A nanobody against the YdhR family protein from Brenneria

The target is the YdhR family protein from Brenneria: MAYLLQVTYRPSARQLGSTRAETFQLAQKINKIDGLIAKIWMSDPQAGLRGGTYLFDDRAHAEAWRDEVMRARTEEGATDMQAHIFEVLDDFTALTWNTPRSWVK
The starting binder is a nanobody, numbered sequentially along the chain shown: QVQLVESGGGLVQSGDSLRLSCTASGRTLGLNFMGWYRQAPGKRRELVADILRSGRAYYADSVKGRFTISRDNTKDTVYLQMNSLKPEDTAVYYCNAASLSLFIVYWGKGTQVTVSS

Backbone model:
């Protein structure tokens, strides 16, 4: 059974300063965390929001990562932080799962 | 700003052990990953081991069972215990730290490890 962790926050000015190369290195590290199936990286610069939607293989892995992310974001001054864990409804999700063509090849 | 200082490198014989350490100083709040990469002559830099602030560790396949990473969050220090060293472990070992929240990555200057047969 899969679990979804959704995190959104309003980044501090300091949090907006990363380079593309550093972001790729961090993504490679995140790709190795326990139980991670996928991460959807999310940004809405017009609304001043960032986030990530993570798919995990079990709830304990999702909870562990939530705790790490929430502590880190708070320590660096992010505001309006929200984190929610959902059980994935596997049958409906599988029926409606399509990979964006731009992610293939 | 964060500075990473490695120590513990050297010349050893095949089968020996070494322990590397790396201390972070400066504004070290939010260093979620600390770890080690290595680069052998003529090769790309590769991950050796990473460790989260929680203590959860990740290893390259080539070092699993031989190397152990640990960290002391009170000292902002990461350690790499390298057992059963082989000549193919010869490389410059770089300390690395990353902030998950700032998307910033820091690198040390590296320490040489040489394993003779």
């Amino acid at each position: 059974m899969a679990y979804l962790l959704q995190v959104t926050y309003r980044p501090s000015a300091r949090q907006l300063g990363s380079t593309r190369a550093e972001t790729f290195q961090l993504a490679q590290k995140i790709n190795k965390i326990d139980g991670l199936i996928a991460k959807i990286w999310m940004s809405d610069p017009q609304a001043g929001l960032r986030g990530g939607t993570y798919l995990f293989d079990d709830r304990a892995h999702a909870e562990a990562w939530r705790d790490e992310v929430m502590r880190a974001r708070t320590e660096e001054g992010a505001t309006d932080m929200q984190a929610h864990i959902f059980e994935v409804l596997d049958d409906f999700t599988a029926l409606t799962w399509n990979t964006p063509r731009s992610w293939v090849k | 700003q964060v500075q990473l200082v490695e120590s513990g490198g050297g010349l050893v014989q095949s089968g020996d052990s070494l322990r590397l350490s790396c201390t972070a100083s400066g504004r070290t709040l939010g260093l979620n990953f600390m770890g080690w990469y290595r680069q052998a002559p003529g090769k790309r830099r590769e991950l050796v081991a990473d460790i989260l602030r929680s203590g959860r560790a990740y290893y390259a396949d080539s070092v699993k069972g031989r190397f152990t990473i640990s960290r002391d969050n009170t000292k902002d220090t990461v350690y790499l215990q390298m057992n059963s060293l082989k000549p193919e472990d010869t490389a410059v070992y770089y300390c690395n730290a990353a902030s998950l929240s700032l998307f910033i990555v820091y690198w040390g200057k590296g320490t040489q490890v040489t394993v003779s047969s």
Structures and binding outcomes alike are computed here: each verdict is a prediction read from a modelled interface, and nothing has been measured.

The first variant carries V105D, a substitution in CDR3 of the binder. Predicted binding is sharply reduced, so the starting design remains the reference. In that design V105 packs against E22 and Q25 of the target; with D105 the model no longer settles on a reliable placement. The likely problem is charge, since a small greasy side chain gives way to an acid beside the target's own acidic E22.

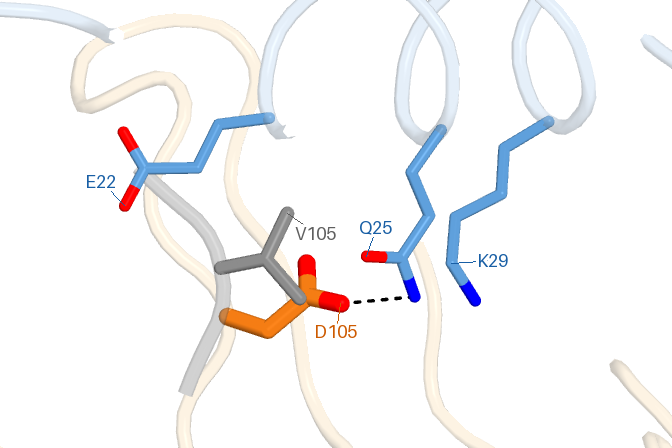
V105D in close-up, with the old side chain in gray, the new one in orange, and target residues E22, Q25 and K29 in blue. These views use one predicted model apiece and draw its polar contacts as dashes; the text follows the consensus of the predictions, so the two can differ.

Next comes L102I, also in CDR3. This variant ranks worse than the reference and is not carried forward. L102 packs on the target's R14, Q15 and E76, whereas the position of I102 cannot be predicted with any certainty. Leucine and isoleucine match in size and greasiness, so the contacts do not really explain the loss.

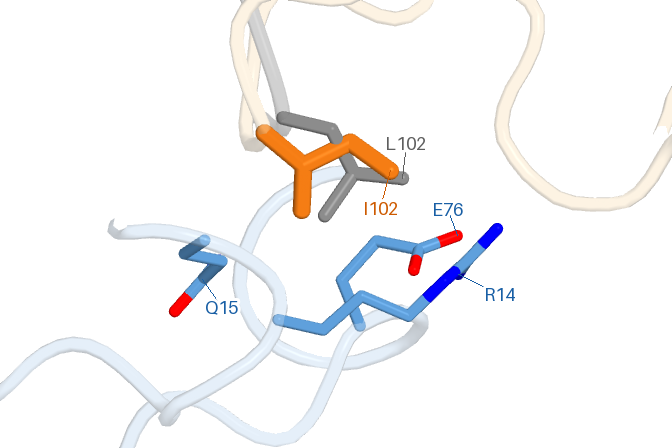
L102I, with the variant laid onto the earlier design's pose, near target residues R14, Q15 and E76.

Now Y58E, in CDR2. The modelled interaction gets weaker, and the reference stands. Y58 lies against K32 and I33 of the target, and no dependable arrangement emerges for E58. An acid near a lysine sounds attractive on charge alone, but the prediction suggests that the lost aromatic surface matters more.

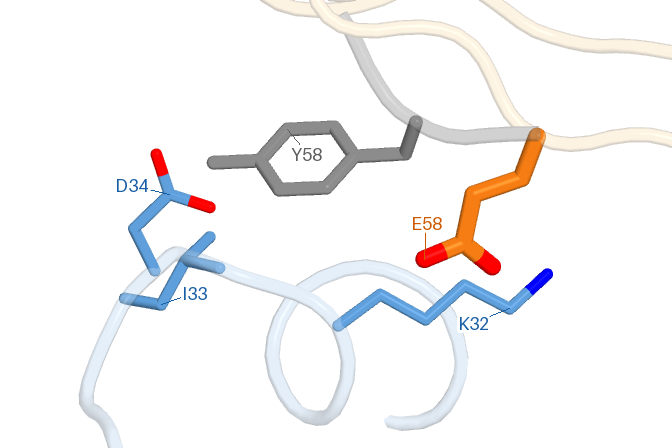
Y58E in close-up, with target residues K32, I33 and D34.

The following variant is F103I, back in CDR3. It ranks far worse, and the reference is unchanged. F103 nestles among S18, T23, L26 and W41 of the target, a mostly uncharged patch with a tryptophan in it. Isoleucine is still greasy, but it is smaller and has no ring, which may be why the model loses its grip on the complex.

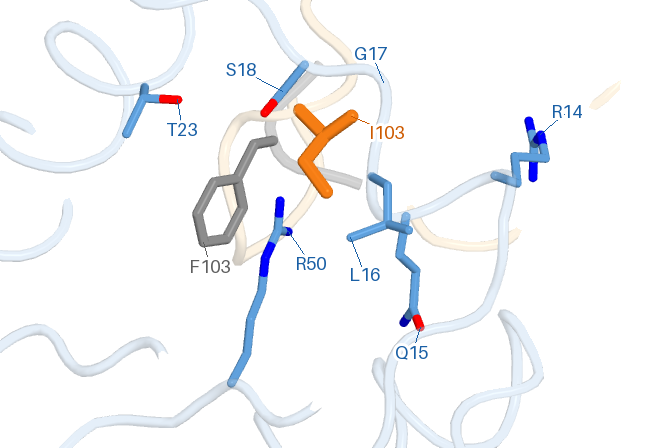
F103I, with the variant laid onto the earlier design's pose, near target residues R14, Q15, L16, G17, S18, T23 and R50.

Three substitutions arrive together in the next one: L29G in CDR1, R56I in CDR2 and S99G in CDR3. Predicted binding drops steeply, and none of the three is kept. R56 makes a salt bridge with the target's D34 and packs on it, while L29 only grazes E75 and E76, and S99 only grazes L26. Isoleucine cannot replace that salt bridge, which may contribute, but the variant does not show how the blame divides. The new interface is not reliably placed.

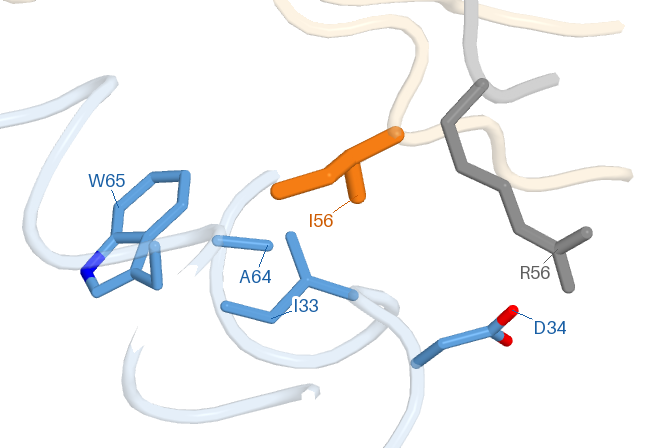
The R56I substitution in close-up, with target residues I33, D34, A64 and W65.

R27Q is a single change in CDR1. Predicted binding is reduced, and R27 stays. This arginine packs on the target's R14 despite the matching positive charges. Q27 removes that clash of charge and even forms a hydrogen bond to R14, so one might expect a gain. The one contact lost elsewhere is between the binder's L100 and the target's V69, and that hardly accounts for the result.

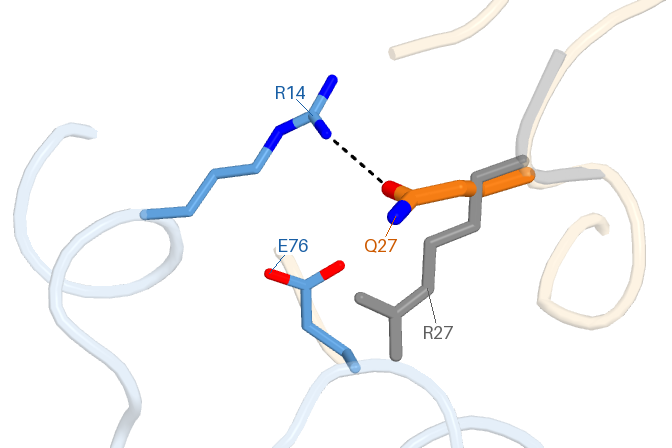
R27Q, with the old binder laid onto the new pose, near target residues R14 and E76.

Staying in CDR1, we try F33Q. The variant ranks far worse than the reference, which remains in place. F33 packs on L26, K29 and W65 of the target. Glutamine puts a polar group where an aromatic ring had been, probably a poor exchange beside leucine and tryptophan, and the model finds no trustworthy position for it.

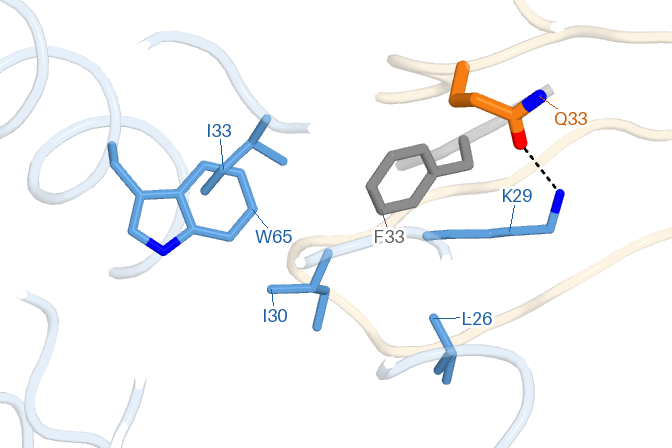
F33Q in close-up, with target residues L26, K29, I30, I33 and W65.

Then R53Y, in CDR2. Predicted binding is greatly improved, and this variant becomes the reference. R53 has only glancing contact with the target's E68 and R71. Y53 packs on R71, and its backbone hydrogen-bonds to E68, as does the backbone of neighbouring S54. L100 gives up its contact with V69. A plausible reading is that an aromatic ring suits R71 better than a second positive charge does.

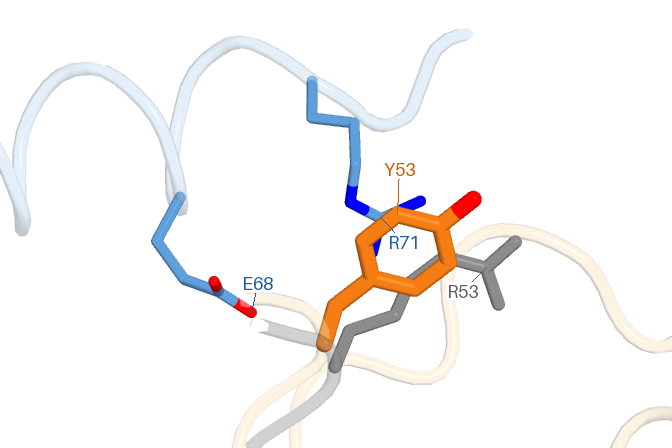
R53Y in close-up, with target residues E68 and R71.

On top of Y53, the next variant combines L31Q in CDR1 with I104Y and V105R in CDR3. It ranks far worse, so the reference keeps its leucine, isoleucine and valine. L31 has no lasting contact with the target, I104 only brushes R14 and E22, and V105 packs on Q25. None of the replacements is placed with confidence. R105 would bring a charge that is opposite to E22's, yet that does not rescue the combination, and the three effects cannot be separated.

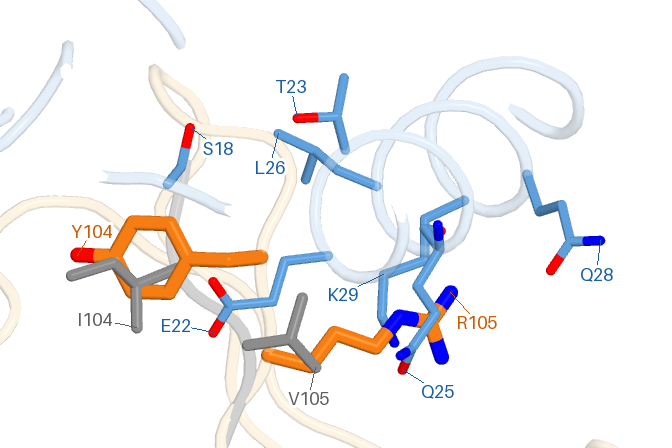
V105R and I104Y, with the variant laid onto the earlier design's pose, near target residues S18, E22, T23, Q25, L26, Q28 and K29.

Another pair follows: Y53R, which restores the original arginine, and V105L. The modelled interaction becomes much weaker, and neither change is adopted. R53 has no steady contact with the target. L105, by contrast, reaches more of it than V105 did, packing on E22, Q25, L26 and K29. The whole pose shifts, though, and other contacts go, among them a salt bridge between the binder's R27 and the target's E76. Losing the ring at 53 probably hurts, but this pair cannot say how leucine would fare alone.

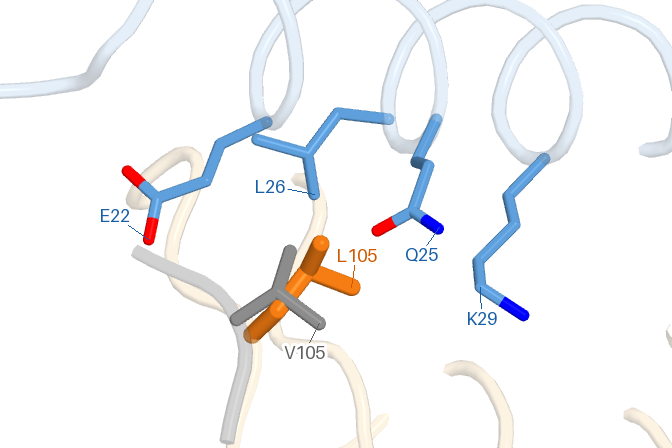
The V105L substitution in close-up, with target residues E22, Q25, L26 and K29.

Now L52N and Y53L in CDR2, together with L102R in CDR3. Predicted binding falls a long way, and the reference does not move. In it, L52 packs on W65 and E68 of the target, Y53 on R71, and L102 on R14. R102 would set a positive charge beside the positive R14, a likely handicap, but with three changes at once the cause stays open. The model gives no firm position for any of them.

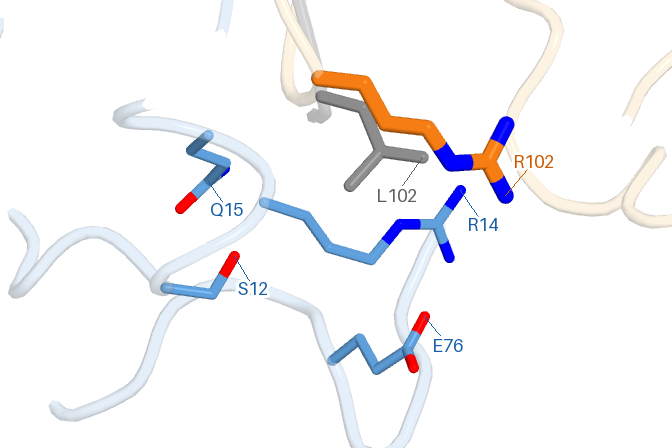
The L102R substitution, with the variant laid onto the earlier design's pose, near target residues S12, R14, Q15 and E76.

The next variant joins R56Y in CDR2 with I104H in CDR3. It ranks better than the reference and replaces it. Y56 trades the salt bridge with D34 for packing on both I33 and D34 of the target. H104 hydrogen-bonds to the backbone of R14 and packs on E22, where I104 barely made contact. Some packing by L47, Y58 and L100 is lost. A polar ring at 104 seems suited to this charged edge, though the pair shares the credit.

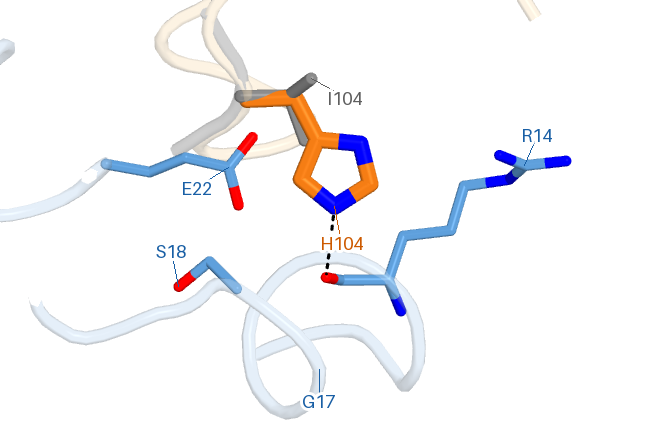
The I104H substitution in close-up, with target residues R14, G17, S18 and E22.

With Y56 and H104 in place, F33D, F103R and H104W are introduced together. This one ranks far worse, and the reference holds. Two aromatic side chains that pack on the target, F33 against K29, I33 and W65, and F103 against Q15, S18, T23, L26 and W41, become charged, and H104 becomes a larger, greasier ring. Charges in those greasy surroundings are a likely cause, but W104 cannot be judged separately, and the predicted pose is unreliable.

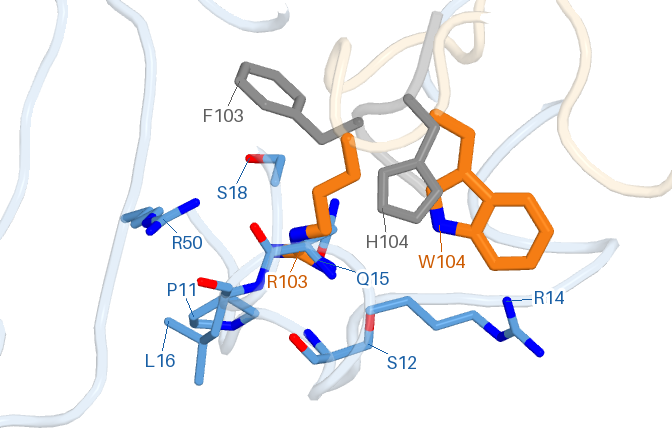
The F103R and H104W substitutions, with the variant laid onto the earlier design's pose, near target residues P11, S12, R14, Q15, L16, S18 and R50.

Y53F asks a narrow question, since it removes only a hydroxyl. Predicted binding is essentially unchanged, and the reference keeps its tyrosine. Both Y53 and F53 pack on the target's R71, and S101 picks up a contact with R73. The ring, rather than the hydroxyl, appears to do most of the work here.

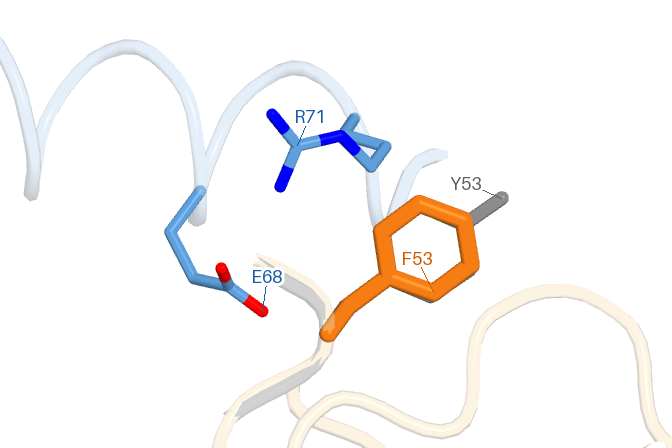
Y53F in close-up, with target residues E68 and R71.

Y58G returns to a position we have met before. Predicted binding is sharply reduced, and Y58 stays. Its side chain hydrogen-bonds to the backbone of the target's K29 and packs on K32; G58 has no steady contact. The salt bridge between the binder's D50 and K29 disappears too. Glycine has no side chain to offer, which fits the loss and agrees with the earlier result for glutamate.

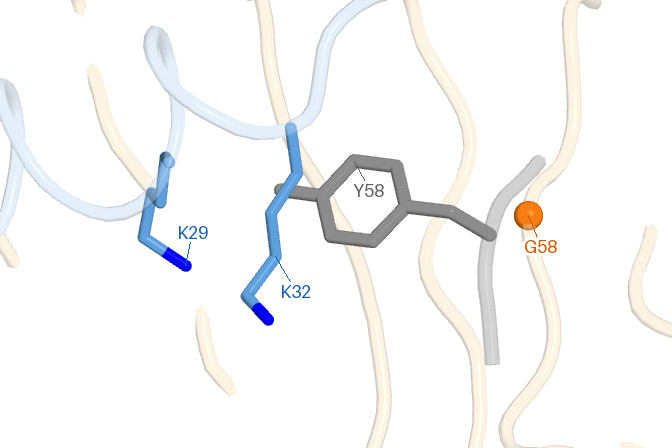
Y58G in close-up, with target residues K29 and K32.

Three neighbours in CDR3 change next: L100I, S101A and L102T. Predicted binding is improved, and all three enter the reference. I100 packs on L26, I30, W65 and V69 of the target, where L100 reached only W65. A101 packs on A72, R73 and E76, and T102 keeps the contacts with R14 and E76. Backbone hydrogen bonds from 100 and 101 to Q15 are lost, as are those from N32 to E68. Broader greasy packing may outweigh them, but no single change can claim the gain.

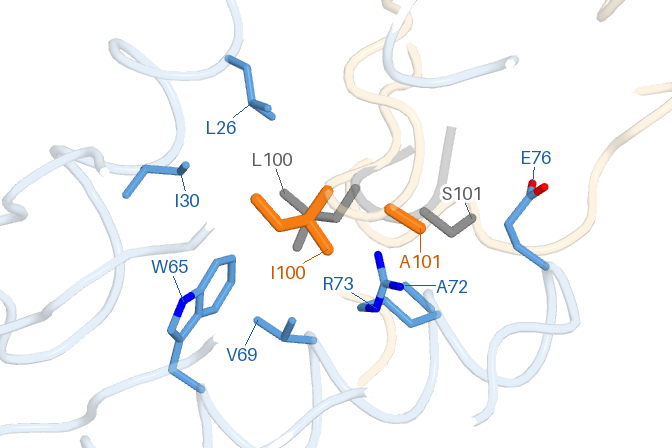
The L100I and S101A substitutions in close-up, with target residues L26, I30, W65, V69, A72, R73 and E76.

Against that updated reference, we combine G30S in CDR1, Y56R in CDR2, and Y106F in CDR3. The variant ranks worse and is set aside. S30 gains a hydrogen bond to the target's E76, and R56 regains the salt bridge with D34. F106, however, lacks the hydroxyl and has no steady contact, whereas Y106 hydrogen-bonds to R14. That loss may matter, although the three changes are not separated.

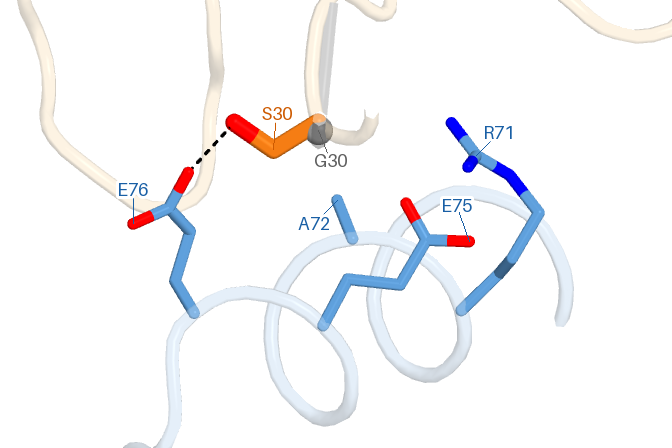
The G30S substitution in close-up, with target residues R71, A72, E75 and E76.

N32L, in CDR1, is a single substitution. Predicted binding is reduced, and N32 remains. The asparagine makes only light contact with W65, E68 and A72 of the target, while L32 packs on W65 and E68. Elsewhere, Y53 loses its backbone hydrogen bond to E68, and Y106 loses its bond to R14. A greasy side chain beside acidic E68 is perhaps a poor match, even with more packing.

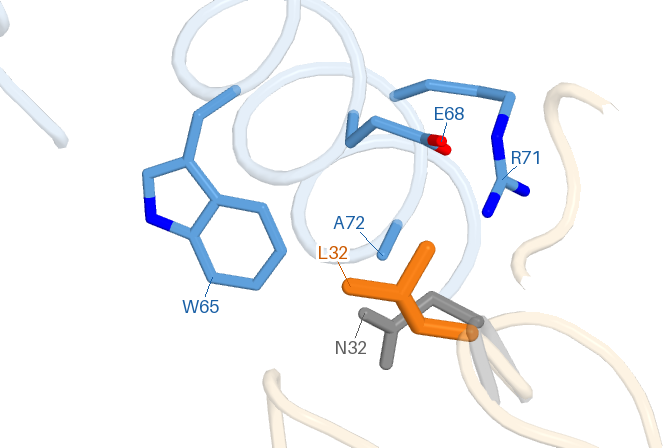
N32L in close-up, with target residues W65, E68, R71 and A72.

That leaves the reference from the L100I, S101A and L102T variant as the overall best. It differs from the start by R53Y, R56Y, L100I, S101A, L102T and I104H, and its predicted binding is far better: QVQLVESGGGLVQSGDSLRLSCTASGRTLGLNFMGWYRQAPGKRRELVADILYSGYAYYADSVKGRFTISRDNTKDTVYLQMNSLKPEDTAVYYCNAASIATFHVYWGKGTQVTVSS

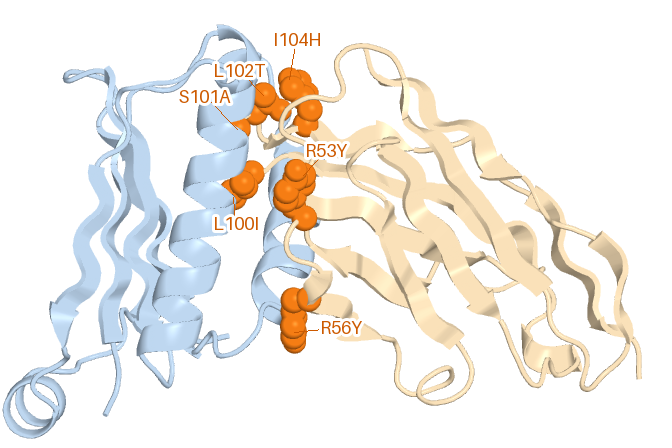
The whole final complex, with the target in pale blue, the binder in pale orange, and the side chains that differ from the start as orange spheres.

So what does this target want from a binder? The predictions favor aromatic rings at several positions. F33 sits by L26 and W65, and F103 by L26 and W41; glutamine at 33 and isoleucine at 103 each cost a great deal on their own. Position 58 wants its tyrosine, since neither glutamate nor glycine serves. Position 53 wants a ring against R71, and tyrosine and phenylalanine do about equally well.

Around the rim, the advice is more tentative. Tyrosine at 56 and histidine at 104 improve the prediction as a pair, and isoleucine, alanine and threonine at 100 to 102 do so as a trio. Isoleucine at 102 does worse than leucine in the starting design, for no clear reason. R27 and N32 are each better left alone, at least against the one replacement tried.

As for what to avoid, the clearest case is an acid at 105, next to E22. Valine is the safest choice there, though arginine and leucine were tried only alongside other changes. Charge in place of the rings at 33 and 103 also looks unwise, with the same caveat. And a new contact is no guarantee: Q27, L32 and L105 all gain some, yet their variants rank worse.